Tuning a minibinder against an abasic site processing protein

The starting design was a helical minibinder of 65 residues, which sat with its first two helices against its target, an abasic site processing protein. All structures and effects described here came from computational prediction, and real binding may differ.

Target sequence: MCGRFAITESWTEILKYYGIVESNYAFPSKYNIAPSTLIPGIITGTKGERRVGPFRWGLEPRAWNSAGPKPINARSEGLRQNRVFRNLVERRRALIPATGYFEWRKNDKQPFYIRVKSRPIFSFAGFYDTWVNDNGEKVNTCTIITVAPGSNIRLKSIHNRMPAILRGHQDERFWLDRSVTNIDDLLPIIEPFPEDDMIWFPVSKIVGNVINDSPECVQRIDR

Starting binder sequence: MFDVEKLYRVISSSHELMEVGSDLIYDYYDSGEEIDPEDFLKKMKERAYKKGLEKEFEEFYRYYR

Structure prediction before any mutation:
Amino acid sequence: MCGRFAITESWTEILKYYGIVESNYAFPSKYNIAPSTLIPGIITGTKGERRVGPFRWGLEPRAWNSAGPKPINARSEGLRQNRVFRNLVERRRALIPATGYFEWRKNDKQPFYIRVKSRPIFSFAGFYDTWVNDNGEKVNTCTIITVAPGSNIRLKSIHNRMPAILRGHQDERFWLDRSVTNIDDLLPIIEPFPEDDMIWFPVSKIVGNVINDSPECVQRIDR
Amino acid sequence: MFDVEKLYRVISSSHELMEVGSDLIYDYYDSGEEIDPEDFLKKMKERAYKKGLEKEFEEFYRYYR
């Protein structure tokens, strides 16, 4: 399901969007970001400061053994009932920056690049875990929350799931607020993003191959 | 031991198989069951075949094993 996205804006513009003044971490523009790769995540540090760093996309929670599955998505509908995911979403939330994501239309496998119309940069709502394994290695992984499309009938005709996209800086701030620890307060801000503020268009099938990482991946083909 | 990283690396060349694998991984997480590698591959094959992805699955399996 949501398994490809892009960060096509410069890292300077990404940092500016989040109000991050200094960072030793940098992420290059990428046009075809795939699962199991390192991606940027924004979290709140223990002193309340906003931080950005690399997370492997594919959640590896401390509560599972190291041989367990590594989900790249977590369905919002299951967050309350799954004890591991619930604990993480209540305590270890992350913003994942994006400029757009890809979905393949089910009936003809046409890839689409999907963006927020009103802004070039937006955040997926995600959560993470960080821990040190038995080999002393830091495990730093994340997952992206997905939602049903709700009343987004046109996007539903492409795919039956959407990434959870936060509506703007107010909701991004709330998602990162460590004092909010009750899932019932969190679920309302990850409802499906309204398709009236989204734009999507067909792109070249070259994006299907993860090796292709060029501006062509996000160019509309008007077919 | 089941090698999830190898799985993701090999299936990432096929978006359709990647979706099948990711959904199956999520279902294991949602159920709380431990992954049995043979059961996982069997279920992945069944789902892929049901979706008409027989050739894609057989090519994936040839490289994964």
């Amino acid at each position: 399901m949501c398994g490809r996205f892009a960060i096509t804006e410069s890292w300077t513009e990404i940092l500016k969007y989040y109000g991050i003044v200094e960072s030793n971490y940098a992420f290059p523009s990428k046009y075809n970001i795939a699962p199991s790769t390192l991606i940027p995540g924004i979290i709140t540090g223990t002193k309340g400061e906003r931080r950005v760093g690399p997370f492997r996309w594919g959640l590896e929670p401390r509560a599972w053994n190291s041989a367990g599955p590594k989900p790249i998505n977590a369905r919002s509908e299951g967050l309350r009932q799954n004890r591991v995911f619930r604990n993480l979403v209540e305590r270890r939330r992350a913003l994942i920056p994006a400029t757009g994501y890809f979905e393949w239309r089910k009936n003809d496998k046409q890839p689409f690049y999907i963006r927020v119309k009103s802004r070039p940069i937006f955040s997926f709502a995600g959560f993470y875990d960080t821990w040190v394994n038995d080999n002393g290695e830091k495990v730093n992984t994340c997952t992206i929350i997905t939602v049903a499309p709700g009343s987004n009938i046109r996007l539903k005709s492409i795919h039956n799931r959407m990434p959870a996209i936060l509506r703007g800086h107010q909701d991004e701030r709330f998602w990162l607020d460590r004092s909010v620890t009750n899932i019932d307060d969190l679920l309302p801000i990850i409802e499906p993003f309204p398709e009236d503020d989204m734009i999507w268009f067909p792109v070249s099938k070259i994006v299907g191959n993860v090796i292709n990482d060029s501006p062509e991946c996000v160019q509309r083909i008007d077919r | 031991m089941f090698d999830v990283e190898k799985l993701y690396r090999v299936i990432s060349s096929s978006h359709e198989l990647m979706e099948v694998g990711s959904d199956l991984i999520y279902d294991y997480y949602d159920s709380g069951e431990e992954i049995d590698p043979e059961d996982f591959l069997k279920k992945m094959k069944e789902r892929a075949y049901k979706k008409g992805l027989e050739k894609e699955f057989e090519e994936f399996y040839r490289y994964y094993r």

In the binder's first helix, Tyr8 lay against target Pro35 and Ile72. The second helix ran from target Trp104 and Lys109, past Met1, to Arg75, which paired with binder Asp23 and Asp27. Binder Ile25, Tyr29 and Ile35 gathered around a target loop containing Pro69. Each step altered the best design so far, called the parent.

In the first step, introducing Y26F was predicted to lower binding. Binder Tyr26, in the second helix, had rested against target Ala74, Arg75 and Phe85. Phenylalanine lacks only the hydroxyl, which suggested that a polar tip was useful here, although the variant could not be placed reliably on the target. The parent was kept.

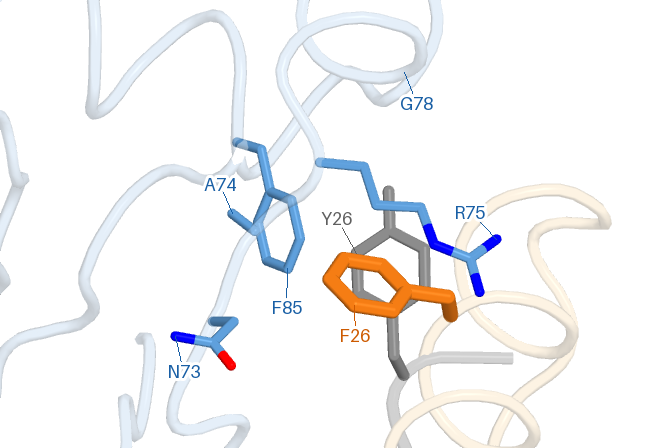
Y26F beside target Ala74, Arg75 and Phe85, with the old side chain in gray, the new one in orange and target residues in blue. Only one of the repeated predictions is pictured each time, with dashes for its possible hydrogen bonds; only those that persist from model to model count as bonds in the text.

The variant with S12T, H15R and I35V was modelled as a weaker binder than the parent. Binder Ser12 had contacted target Arg4 and Val210, His15 had leaned on target Trp104, and Ile35 had met target Pro69. With no dependable model of the new complex, the loss could not be traced to any one substitution.

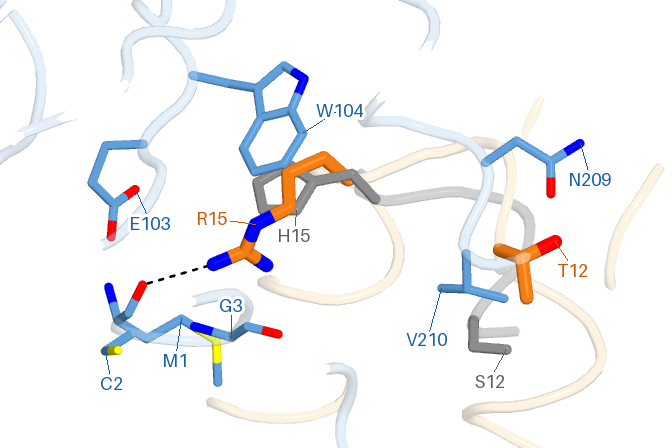
H15R and S12T near target Glu103, Trp104 and Val210.

If Y26F, D27N and D30N were made together, binding was expected to be poorer. Asparagine removed the charge with which binder Asp27 had paired with target Arg75, while Asp30 had only grazed target Asn82. The binding geometry was again uncertain, and since Y26F had been unfavorable alone, the cost of the two amides remained unknown.

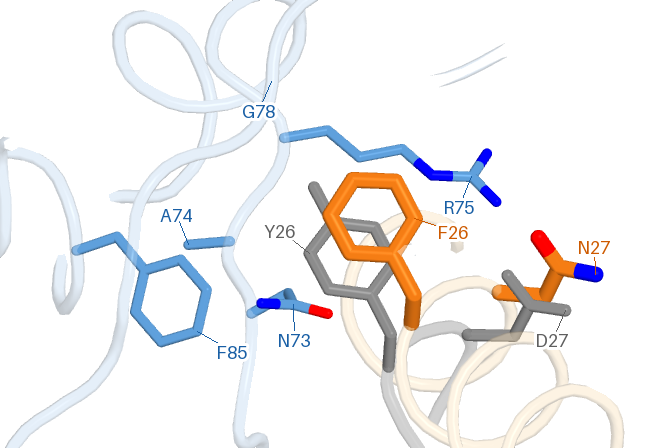
Y26F and D27N beside target Asn73, Arg75 and Phe85.

For Y26E with M44L, predicted binding was sharply up. Binder Glu26 lay along target Asn73 and Arg75, forming a salt bridge with the arginine and a hydrogen bond to its backbone. A flexible polar chain plausibly suited this site better than an aromatic ring. Binder position 44, in the third helix, made no lasting target contact as either residue, but its contribution was not tested separately. The double variant became the parent.

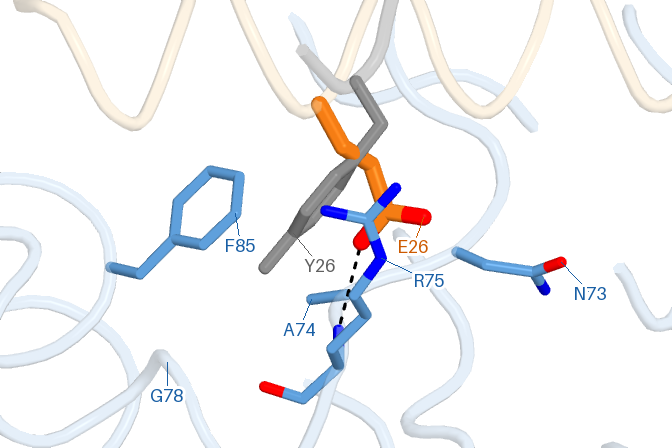
Y26E beside target Asn73, Ala74 and Arg75.

With F2S and M18L, the modelled grip on the target loosened greatly. The ring of binder Phe2 had covered target Gly68 and Pro69, whereas the small serine only brushed target Lys70. In the second helix, Leu18 kept the methionine's contacts with target Met1 and Pro35 but not Ile72. Either loss of packing could have mattered, and the pair was dropped.

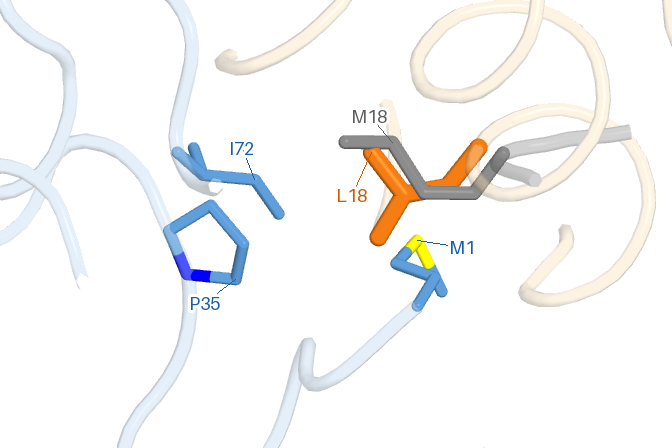
M18L among target Met1, Pro35 and Ile72.

Predicted affinity for the S12D, M18L and D23N variant went down. Binder position 12 lost its backbone hydrogen bond to target Arg4, and Leu18 packed against target Met1 alone. Binder Asn23 made a backbone hydrogen bond to target Arg75 where aspartate had made a salt bridge. Three sites had changed at once, so none could be singled out.

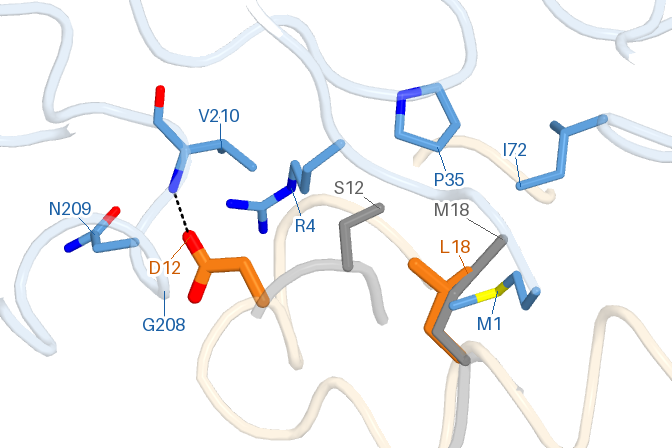
S12D and M18L with target Met1, Arg4, Gly208 and Asn209.

Introducing E34L was predicted to lower binding substantially. Glu34, in the binder loop after the second helix, had made only glancing contact with target Trp64, and leucine found no steady partner. These contacts did not explain so large an effect. Possibly this loop position needed a polar side chain, able to interact with water or nearby backbone.

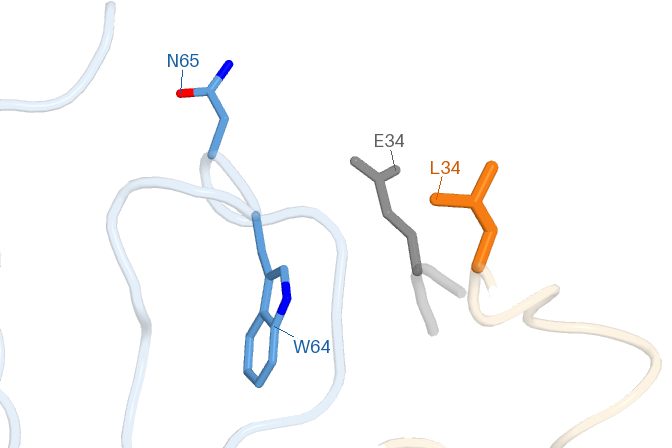
E34L near target Trp64 and Asn65.

As a variant of the parent, S13N was computed to be a stronger binder, and it was carried forward. Binder Ser13, in the first helix, had skimmed target Arg4 and the loop from Gly208 to Val210. Asparagine formed a hydrogen bond to the backbone of target Val210, probably because its amide reached farther than the serine hydroxyl. Elsewhere, binder Glu34 gained contacts with target Ser66.

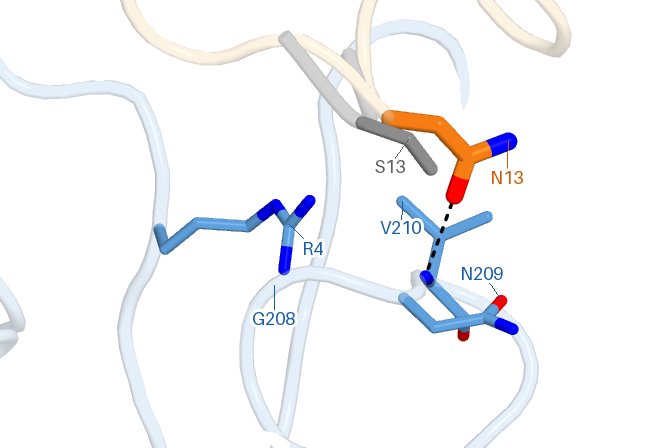
S13N beside target Arg4, Gly208, Asn209 and Val210.

If N13D, E16D and I35M were combined, binding was expected to be much poorer. Binder Asp13 lost the bond to target Val210, perhaps because a carboxylate cannot donate a hydrogen bond as an amide can. Binder Asp16 still paired with target Lys109. Met35 packed against target Gly68 and Pro69, but both it and binder Glu34 lost hydrogen bonds to that target loop. The penalty could have arisen at more than one site.

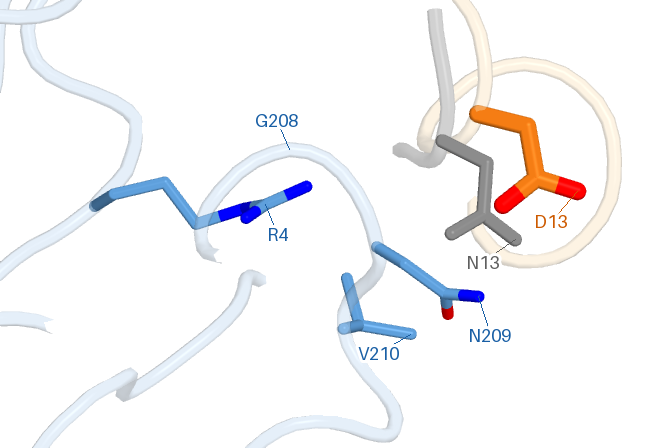
N13D near target Arg4, Asn209 and Val210.

For M18L alone, predicted binding was up. Binder Leu18 touched target Met1 and Ile72 while giving up Pro35, and binder Ile25 and Glu26 gained packing on target Lys70 and Ala74, respectively. Leucine is less flexible than methionine and may have settled more readily into this nonpolar patch. The result suggested that the earlier combinations containing M18L had suffered from their other substitutions, although their parent had differed. Leu18 was retained.

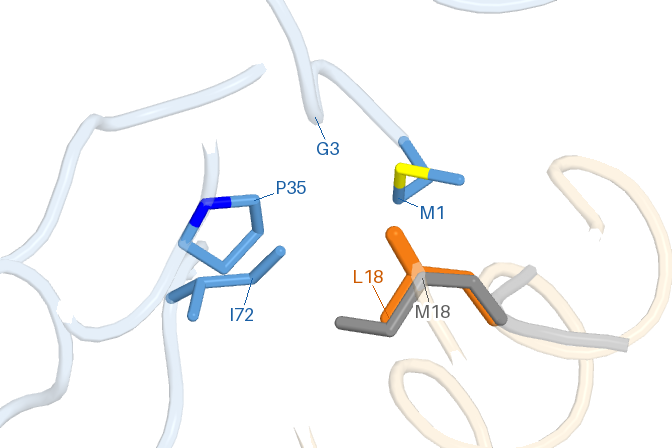
M18L with target Met1, Gly3, Pro35 and Ile72.

The modelled grip of the E16D and G32F variant loosened. Binder Asp16 preserved the salt bridge to target Lys109, and Phe32 added packing against target Trp64, Arg83 and Val84, so the contacts gave no clear reason. The binder loop may have needed the backbone freedom of glycine, or the shorter acid may have paired less comfortably.

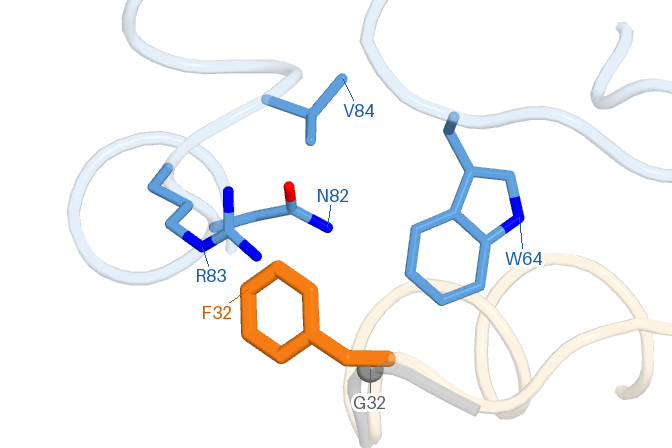
G32F beside target Trp64, Arg83 and Val84.

Predicted affinity for the R9P, L18F and E34K variant fell steeply. Proline tends to disrupt helices, and with it in the first helix, neighboring binder Tyr8 lost its hydrogen bond to the backbone of target Lys70 and its contact with target Ser36. The bulkier binder Phe18 reached target Gly3 and Pro35 as well as Met1 and Ile72, while binder Lys34 had no settled partner. A distorted helix was a plausible cause, though it was not isolated.

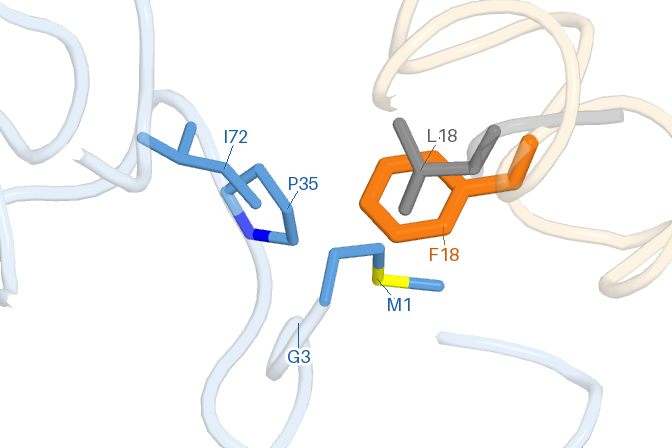
L18F among target Met1, Gly3, Pro35 and Ile72.

Introducing E19Y and E26D was predicted to lower binding greatly. Binder Glu19 had hydrogen bonded to target His159 and the Met1 backbone, and had paired with target Lys106. Tyrosine exchanged these bonds for packing and a hydrogen bond to target Glu103. Binder Asp26 kept the salt bridge to target Arg75 but, presumably for lack of reach, lost the bond to its backbone.

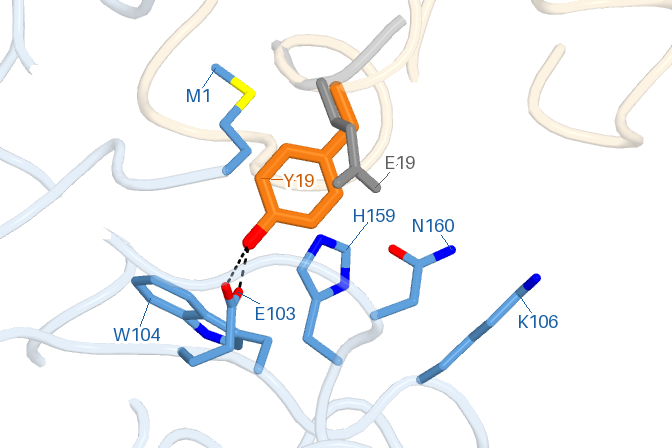
E19Y among target Met1, Glu103, Lys106 and His159.

The single variant E19H was modelled as a weaker binder than the parent. Histidine still rested against target Met1 and His159, but without the hydrogen bonds or the salt bridge to target Lys106. Filling the space was apparently insufficient, and the polar interactions of the glutamate seemed to matter.

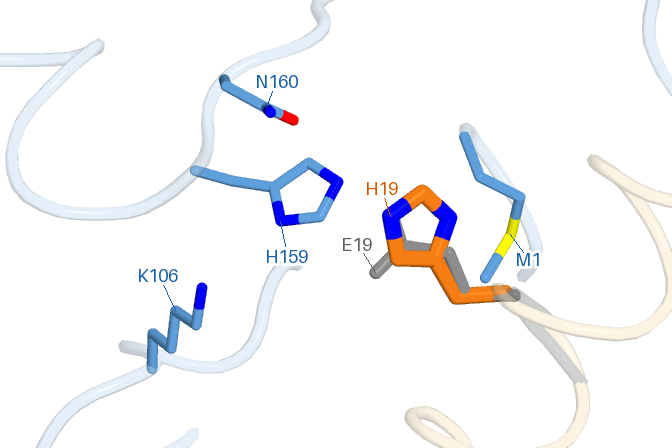
E19H beside target Met1, Lys106 and His159.

If E19Y, S22E and E26D were made together, binding was expected to be poorer. Binder Tyr19 again lacked the salt bridge to target Lys106, and Asp26 the bond to the backbone of target Arg75. Binder Ser22 had scarcely reached the target, whereas Glu22 packed against target Met1 and Ile72 and bonded to the latter's backbone. The loss was milder than with E19Y and E26D alone, suggesting partial compensation by Glu22, but the parent stood.

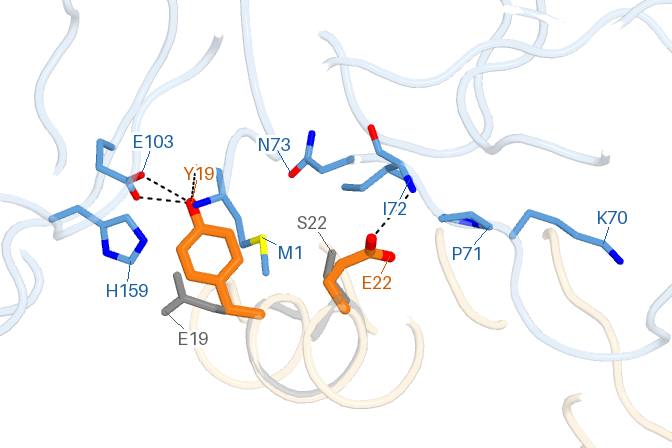
E19Y and S22E with target Met1, Ile72, Glu103 and His159.

For L7Y, I25V and E34K, predicted binding was up, and all three entered the parent. Binder Tyr7 lay on target Pro69 as leucine had, and Val25 kept the isoleucine's contacts with target Pro69, Lys70 and Pro71. The clearest change was at binder Lys34, which packed against target Trp64 and hydrogen bonded to the backbone of target Asn65, both only lightly touched by the parent's glutamate. A long chain ending in an amine could serve both roles, although the gain belonged to the set.

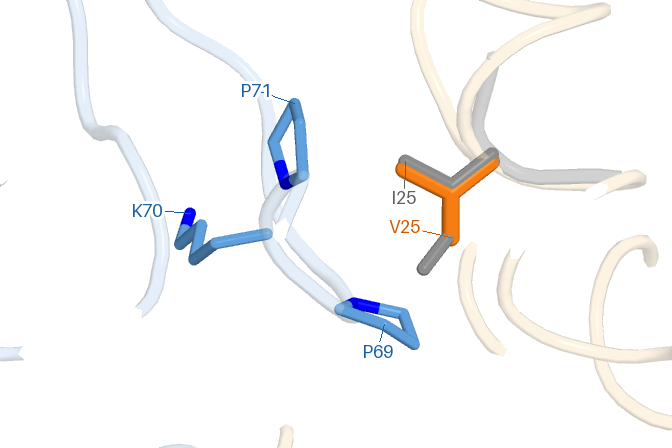
I25V against target Pro69, Lys70 and Pro71.

The modelled grip of the E26R variant neither tightened nor loosened. Binder Arg26 still lay against target Arg75, but it lost the salt bridge and backbone hydrogen bond and brought like charges together. The contacts did not account for this tolerance. It suggested that a long, flexible, polar side chain mattered more here than the sign of its charge. Glu26 was kept.

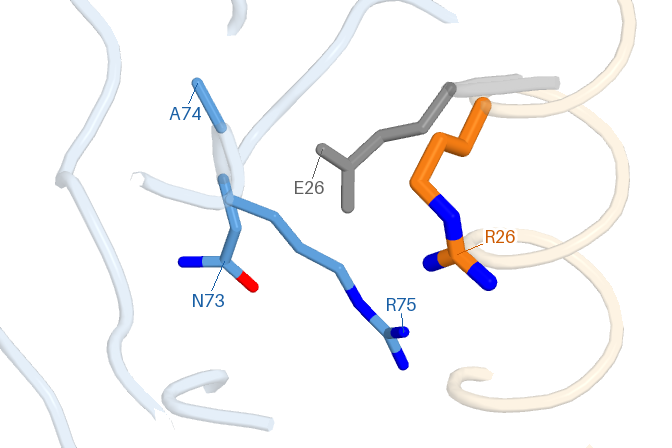
E26R beside target Asn73, Ala74 and Arg75.

Predicted affinity for the E5K and H15W variant stayed about the same. Binder Lys5 replaced a salt bridge to target Arg56 with a like-charge approach. Binder Trp15 remained against target Trp104 but lost the histidine's contacts with target Met1 and Glu103. Either those interactions contributed little or the two substitutions offset each other, and neither was adopted.

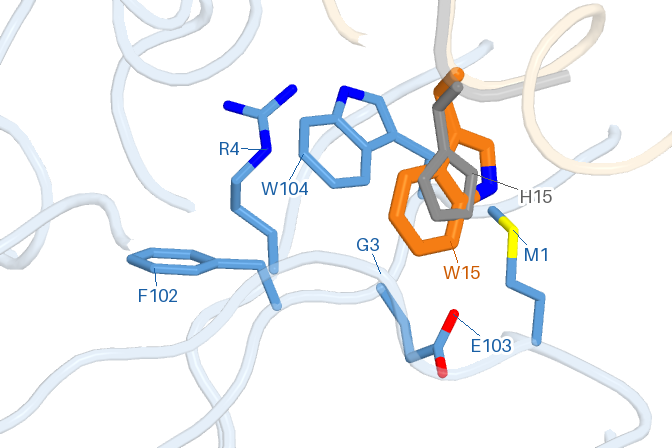
H15W near target Met1, Glu103 and Trp104.

The best design overall carried L7Y, S13N, M18L, I25V, Y26E, E34K and M44L. Its complex was modelled with confidence, and it was predicted to bind far better than the starting design.

Final binder sequence: MFDVEKYYRVISNSHELLEVGSDLVEDYYDSGEKIDPEDFLKKLKERAYKKGLEKEFEEFYRYYR

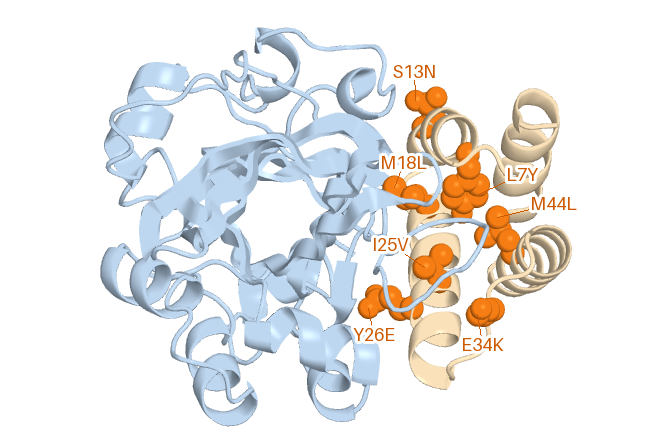
The final complex, with the target in pale blue, the binder in pale orange and the side chains that differ from the start as orange spheres.

Taken together, the predictions favored a second helix with glutamate at position 19 facing target Met1 and His159, leucine at 18 on the nonpolar patch around target Ile72, and a long, flexible polar residue at 26 beside target Arg75. On either side, they favored asparagine at 13 for the backbone of target Val210 and a long charged residue at 34 near target Trp64. Binder Phe2, Tyr7, Tyr8, Val25 and Tyr29 supplied packing around the target loop from Pro69 to Pro71, and binder Asp23 and Asp27 paired with target Arg75, although none of these was tested alone.

The predictions disfavored phenylalanine at binder position 26, histidine at 19 and leucine at 34. Less directly, the combined substitutions argued against proline in the first helix, loss of the ring at position 2, a bulky replacement for Gly32, tyrosine at 19, and aspartate at 13, 16 or 26.